Engineer: The target is the bacterial serine-protein kinase RsbW, and the site is a helical surface where hydrocarbon side chains lie among acidic and basic ones. How does a minibinder cover the oily parts without burying a charge that has no partner?

Target sequence: MKISFQVDSDLKSLDTVLNYFEQLEPAGIPKKDWLQCQLALAEGFTNAVRHAHRHLPPEIPIEIEIEITRSQMEIRIWDRGSVFDLEDFIEKNAHRDHIFSGHGQGLPILQKIADQLSYTHTEDQRNCLLIIKQFSRHESDRAPRFS

Starting binder: DADSYYAFLRRRFKVFAKFFEFFIRHADHDDHHHHHHHLRRQPDRLQQFLQQFEANHDDVTEDEIDYPYAILRRAILDVLFLPR

This is the structural model for those sequences.
């Protein structure tokens, strides 16, 4: 299952973003993993608006792609921030002590939720925040076959 | 505008609070919660803050709003660090 959409770079668009996420109806995804992905999406979107697009007009959109497979969710958040703003964001978030800052820095939460997390500049003049969360709903209480 | 900013903050707090309440509720089924006693008190503090925020946000500065984010974020990080 895959969706893609775009929203204005405006903090109030968070409601629209989360409504899209909630419409996916996560058949078979553990609720804990679903809520973690929702939290990661909210924080990733907030960072895109407050940091990557802080000097851009709101009509330059944030683009979001969400793909759910049997074993993982992939969230891609595309922004049009400059390479300098990307490098500045990465440098400021290299320190793990940012957890006491309230100003739009969700990186520690993303780092704890995501199984893979990257934020890279692409040749099409966009930046991509990639959040991959794996979930293991099929390994609940069964003994291993190799015993 | 300020009203849009507060609506954004309220929506974001609901996401954090929903995850925190879910995780704490399911941690209670495991019977060994001595390491979680500080986390149990965090929901009461967060609920109280959300009530005051909704009642008094016209009087709340941006720094006062961001401080409760730090408390909520810390509580969620503590929960994410604990084995389950």
């Amino acid at each position: 299952m895959k969706i893609s959409f775009q929203v204005d770079s405006d903090l109030k668009s968070l409601d629209t973003v989360l409504n899209y996420f909630e419409q996916l109806e996560p058949a078979g995804i553990p609720k804990k993993d679903w809520l973690q992905c929702q939290l990661a999406l909210a924080e990733g979107f907030t960072n895109a608006v407050r940091h990557a697009h802080r000097h851009l007009p709101p009509e330059i959109p944030i683009e979001i792609e969400i793909e759910i497979t049997r074993s993982q969710m992939e969230i891609r958040i595309w922004d049009r921030g400059s390479v300098f703003d990307l490098e500045d964001f990465i440098e400021k978030n290299a320190h793990r002590d940012h957890i006491f800052s309230g100003h739009g820095q969700g990186l520690p939460i993303l780092q704890k939720i995501a199984d893979q997390l990257s934020y890279t500049h692409t040749e099409d003049q966009r930046n991509c925040l990639l959040i991959i969360k794996q979930f293991s709903r099929h390994e609940s209480d069964r003994a291993p076959r190799f015993s | 505008d300020a009203d849009s900013y507060y609506a954004f903050l309220r929506r974001r707090f609901k996401v954090f609070a929903k995850f925190f309440e879910f995780f704490i509720r399911h941690a209670d089924h495991d019977d060994h919660h001595h390491h979680h006693h500080h986390l149990r008190r965090q929901p009461d503090r967060l609920q109280q803050f959300l009530q005051q925020f909704e009642a008094n946000h016209d009087d709340v500065t941006e720094d006062e709003i961001d401080y409760p984010y730090a408390i909520l974020r810390r509580a969620i990080l503590d929960v994410l660090f604990l084995p389950r």

Analyst: We can compare variants, each against the template, meaning the best design so far. All structures and effects on binding here are computed, and none has been checked by experiment.

Engineer: Take F to L at position 22, in the binder's first helix. What does the phenylalanine touch?

Analyst: That is unknown, since the starting design has no reliable placement on the target. The variant is inferior by the score. It also lacks a dependable pose, so contacts cannot explain the drop.

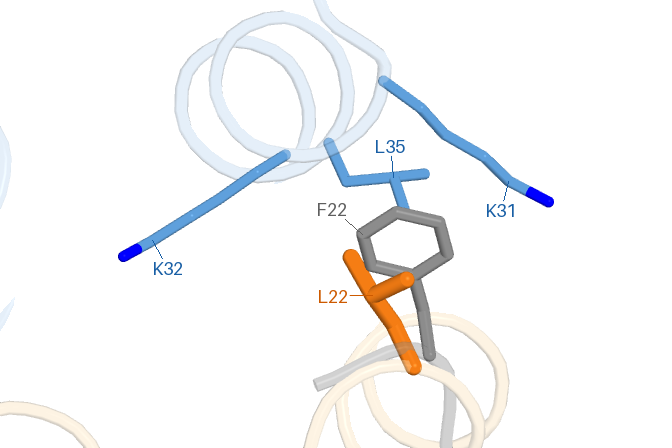
F to L at position 22 beside target K31, K32 and L35, with the old side chain gray, the new one orange and target residues blue. Here and below, any dashes link polar atoms that lie close in one sampled model; the text follows the consensus of the predictions, so the two can differ.

Engineer: And F to Y at position 22, from the same start?

Analyst: Computed binding is essentially unchanged. Tyrosine keeps the ring and adds a hydroxyl, but the placement remains uncertain. The starting design stays as the template.

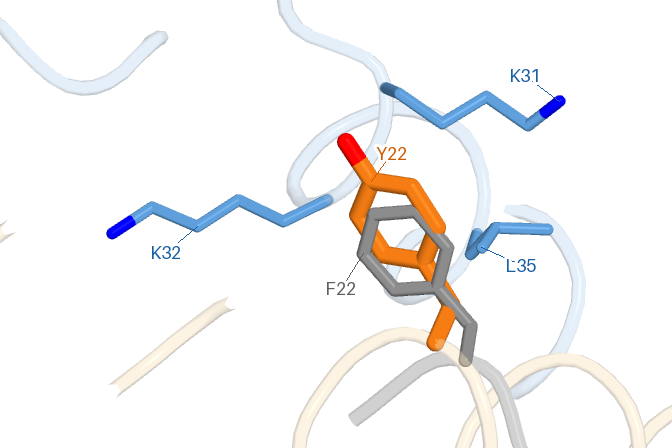
F to Y at position 22, with target K31, K32 and L35.

Engineer: What about K to S at position 18, a turn back along that helix?

Analyst: The lysine likewise has no contacts we can trust. The variant is about level by the score and is not kept. Serine only grazes target L35, probably too little to secure the binder.

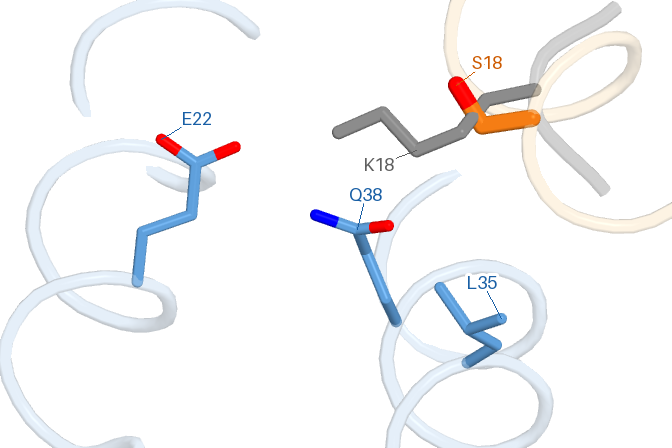
K to S at position 18, with target E22, L35 and Q38.

Engineer: What does P to M at position 83 do, at the end of the third helix?

Analyst: The proline has no defined partner in the unsettled complex. Computed binding goes up sharply, and this variant becomes the template. The binder now has a credible pose, with M83 lying against target K32 and forming a backbone hydrogen bond to it. Proline lacks an amide hydrogen and restricts the backbone, so replacing it may let the helix end settle, while methionine can cover the hydrocarbon part of the lysine.

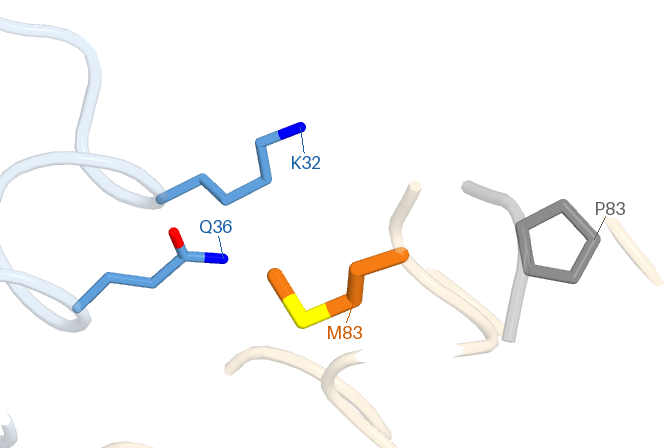
P to M at position 83 in superimposed designs, with target K32 and Q36.

Engineer: Nearby is L to S at position 80. What surrounds the leucine?

Analyst: It rests against target Q36, I109, K112 and I113. The variant is expected to be a much weaker binder, and the reliable pose disappears. Small, polar serine presumably cannot fill in for a leucine between two isoleucines, so L80 stays.

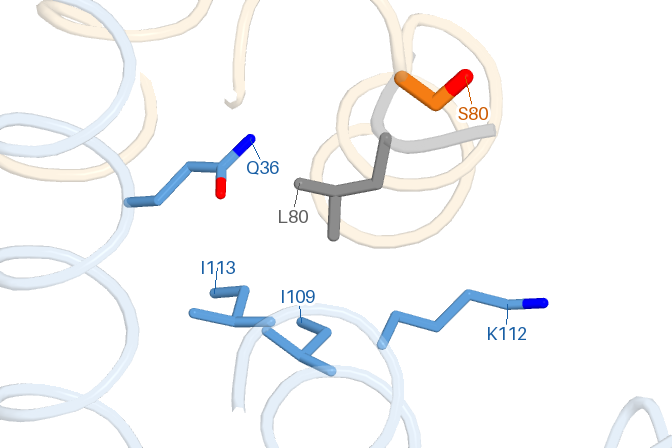
L to S at position 80 in superimposed designs, with target Q36, I109, K112 and I113.

Engineer: Back in the first helix, how does R to M at position 12 fare?

Analyst: The arginine forms a salt bridge with target E43 but sits near the like charge of target R50. The variant is superior by the score and becomes the template. M12 nestles against target L14 and A42. Binder Y69 gains contact with target T46 and binder R73 with target E43, while binder F16 leaves target L39. Removing the repulsion and covering a nonpolar patch apparently outweigh the salt bridge.

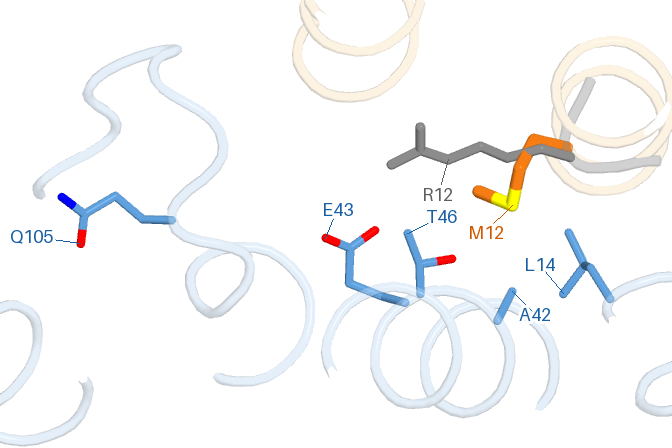
R to M at position 12, with target L14, A42, E43, T46 and Q105.

Engineer: Suppose we combine F to Y at position 8 with R to Q at position 11.

Analyst: Binder F8 contacts target L11, L14 and T46. Binder R11 lies along target L14, D15 and L18, with salt bridges to target D15 and E22. Computed binding goes down, and neither mutation is kept. Y8 retains its neighbors and adds a hydrogen bond to target T46, but Q11 loses both salt bridges and the contact with target L18. The missing charge is a plausible cause, though the pair cannot be separated.

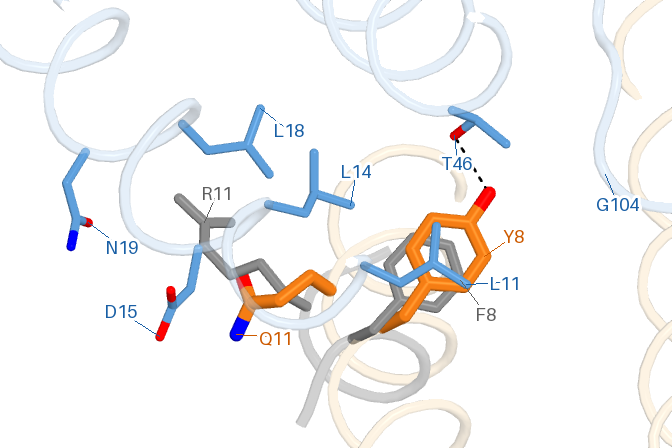
F to Y at position 8 and R to Q at position 11, with target L11, L14, D15, L18 and T46.

Engineer: What happens with D to L at position 78, in the third helix?

Analyst: The aspartate has no consistent contact with the target. This variant is inferior by the score and is set aside. Leucine finds no partner either. Elsewhere, binder M12 reaches target E43, but binder Y5 loses target L11 and binder L80 loses target Q36. Any effect seems indirect, and the local contacts do not explain it.

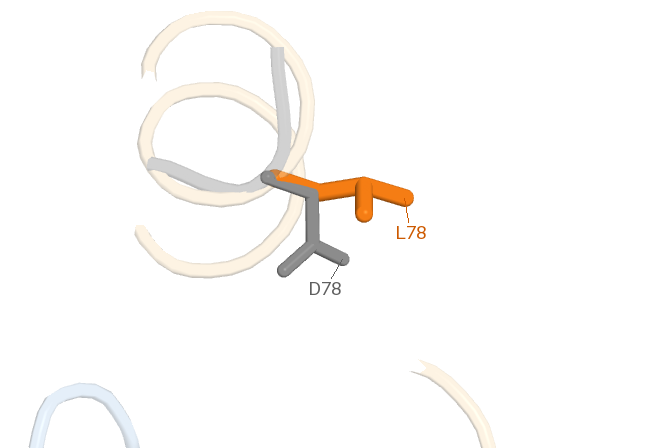
D to L at position 78, with no target residue near enough to draw.

Engineer: And A to Q at position 7, early in the first helix?

Analyst: The alanine just brushes target K12. We expect a weaker binder from this mutation, so alanine remains. Glutamine makes the same marginal contact, which leaves the decline unexplained.

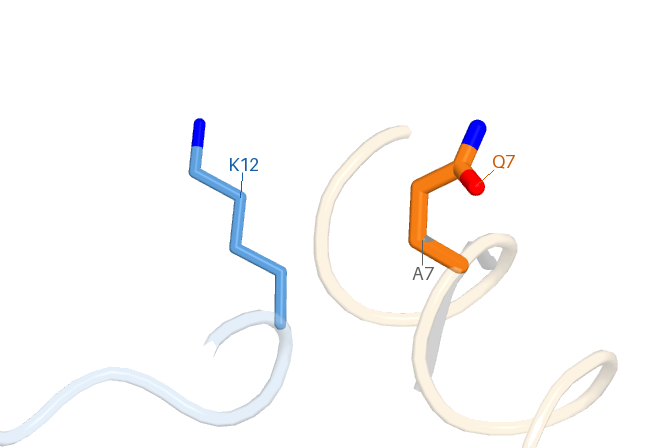
A to Q at position 7, with target K12.

Engineer: Consider M to S at position 12 together with Y to D at position 69.

Analyst: Binder M12 sits on target L14 and A42, while binder Y69 hydrogen-bonds to target E43 and leans on target T46. Computed binding goes down steeply, and the template stands. The variant has no trustworthy pose. Two large side chains shrink, and an acid replaces the partner of an acidic target residue. Either change could be responsible.

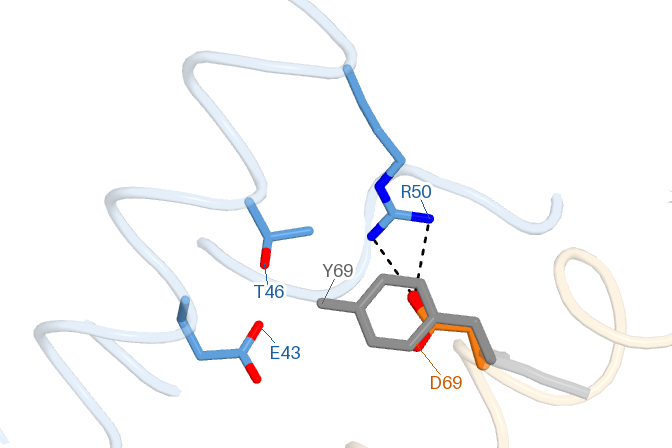
Y to D at position 69, one of the paired mutations, with target E43, T46 and R50.

Engineer: How does F to L at position 22 behave on the present template?

Analyst: Here the phenylalanine lies across target K31, K32 and L35. The variant is far inferior by the score and is discarded. Leucine touches the same residues, while binder L80 slips off target I109. A broad ring may cover the lysine chains better than a branched side chain, but the contacts alone do not account for so large a drop.

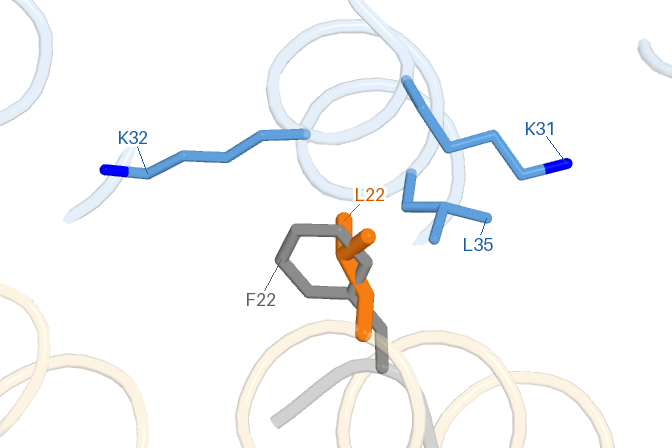
F to L at position 22, with target K31, K32 and L35.

Engineer: What comes of F to W at position 8 with F to L at position 19?

Analyst: Binder F8 meets target L11, L14 and T46, and binder F19, further along the helix, meets target Q36 and L39. The pair is expected to give a much stronger binder, and both mutations enter the template. W8 keeps the old contacts, extends to target R50 and hydrogen-bonds to target T46. L19 shifts to target L35. Binder E62 gains a backbone hydrogen bond to target R50, binder M12 reaches target E43, and binder L80 trades target I109 for L39. Tryptophan's wide ring and NH group plausibly suit this partly polar patch, and leucine may ease the fit, but neither can be credited alone.

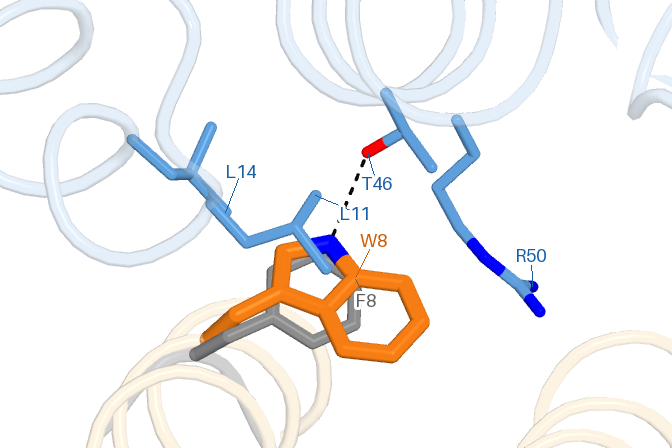
F to W at position 8, one of the paired mutations, with target L11, L14, T46 and R50.

Engineer: Now Y to E at position 69, on its own?

Analyst: The tyrosine still hydrogen-bonds to target E43 and contacts target T46. Computed binding goes down a long way, so Y69 is retained. E69 forms a salt bridge with target R50, but binder E62 loses both its salt bridge and its hydrogen bond to that arginine. The new acid seems merely to take over a neighbor's partner, while giving up the ring and bringing negative charge near target E43.

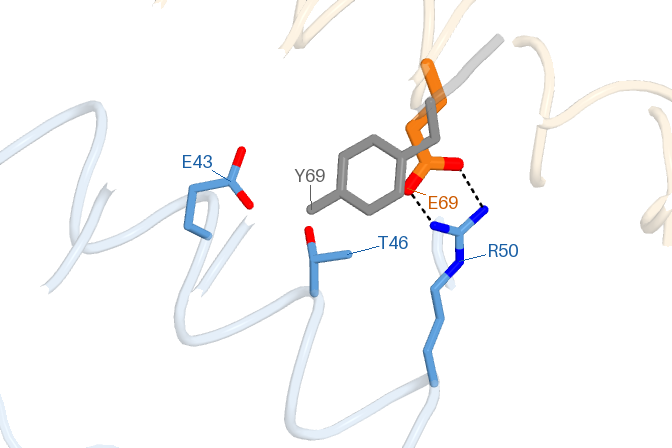
Y to E at position 69, with target E43, T46 and R50.

Engineer: What does L to S at position 80 do in this background?

Analyst: The leucine now sits among target Q36, L39, K112 and I113. By the score, the variant is greatly inferior, and it is not adopted. Serine scarcely reaches target K112, and the distant binder residues W8 and E62 lose contacts with target R50. Together with the earlier serine variant, this suggests that nonpolar bulk here steadies the whole interface.

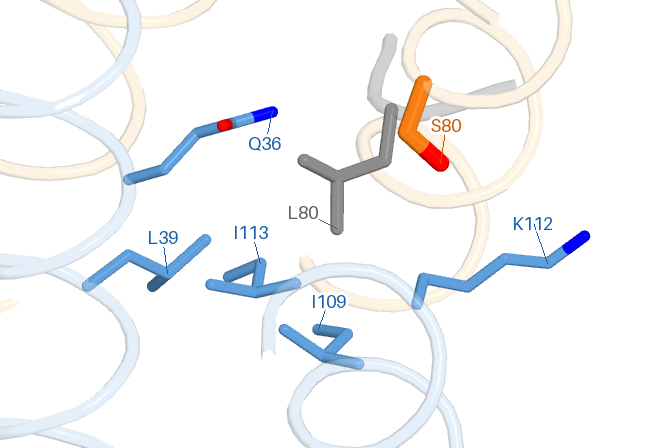
L to S at position 80, with target Q36, L39, I109, K112 and I113.

Engineer: In the same helix, what about D to S at position 66 plus A to M at position 70?

Analyst: Binder D66 has a salt bridge with target R50, and binder A70 lightly touches G102 in a target loop. The expectation is a far weaker binder, so neither carries forward. S66 has no lasting contact, while M70 presses on target G102. Binder W8 and E62 lose contacts with target R50, and binder Y69 leaves target T46. The missing acid, crowding at the loop, or both may be the cause.

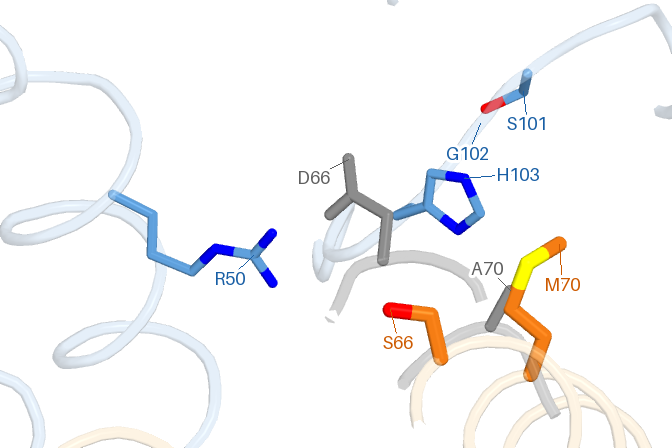
D to S at position 66 and A to M at position 70, with target R50, S101, G102 and H103.

Engineer: How about A to L at position 7?

Analyst: In this template the alanine makes no regular target contact. Computed binding goes down heavily, and the mutation is dropped. Leucine does reach target K12, but binder W8 and E62 lose contacts with target R50, and binder M12 leaves target E43. Since glutamine also fares worse than alanine, extra bulk here may disturb how the helix sits.

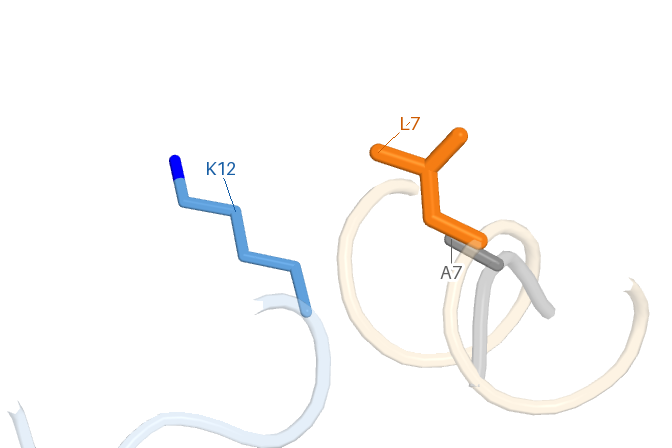
A to L at position 7, with target K12.

Engineer: And F to Y at position 22 combined with F to E at position 81?

Analyst: Binder F22 covers target K31, K32 and L35, while binder F81, in the third helix, only skims target K112. The variant is inferior by the score, leaving the template in place. Y22 keeps the same neighbors and E81 gains a salt bridge with target K112, but binder E62 loses its backbone hydrogen bond to target R50. An exposed salt bridge may be worth little. Tyrosine alone made no real difference earlier, but without a reliable pose, so the blame remains unassigned.

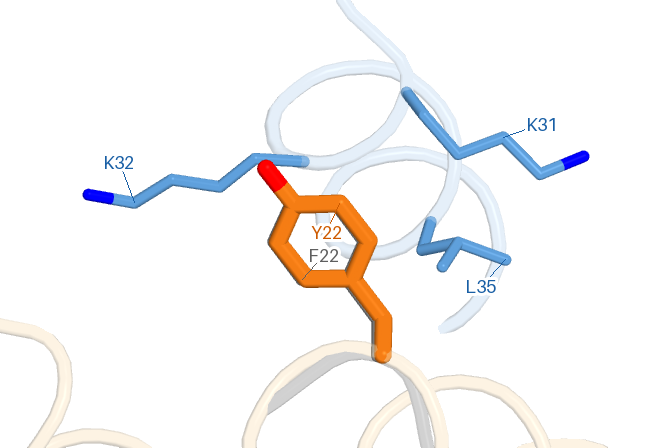
F to Y at position 22, one of the paired mutations, with target K31, K32 and L35.

Engineer: Which design comes out best overall?

Analyst: The one carrying F to W at position 8, R to M at position 12, F to L at position 19 and P to M at position 83. It is far superior to the start by the score, and its interface is predicted with confidence.

Final binder: DADSYYAWLRRMFKVFAKLFEFFIRHADHDDHHHHHHHLRRQPDRLQQFLQQFEANHDDVTEDEIDYPYAILRRAILDVLFLMR

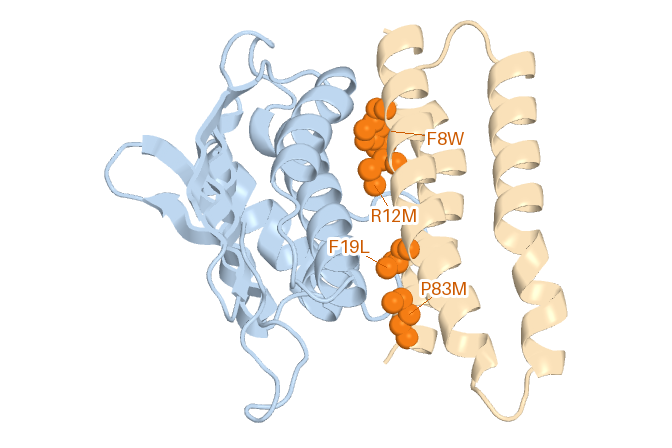
The whole final complex, with the target pale blue, the binder pale orange and side chains that differ from the start as orange spheres.

Engineer: So what does this target want from a binder?

Analyst: The predictions favor two helices with nonpolar anchors and a few well-placed charges. On the binder's first helix, that means a large aromatic at position 8 against target L11, L14, T46 and R50, an uncharged methionine at 12 over target L14 and A42, and phenylalanine at 22 across target K31, K32 and L35. Leucine at 19 and arginine at 11, the latter paired with target D15 and E22, belong to the favored design, though neither is varied alone.

On the binder's third helix, they favor tyrosine at 69 for target E43 and T46, leucine at 80 against target L39 and I113, and methionine rather than proline at 83, beside target K32. Binder I76 and L77 extend the nonpolar face over target I109, and the acids at binder positions 62 and 66 pair with target R50.

The predictions argue against bulk at binder position 7, arginine at 12, leucine at 22, an acid at 69 and serine at 80. They also disfavor gaining one contact or salt bridge at the expense of the network around target R50.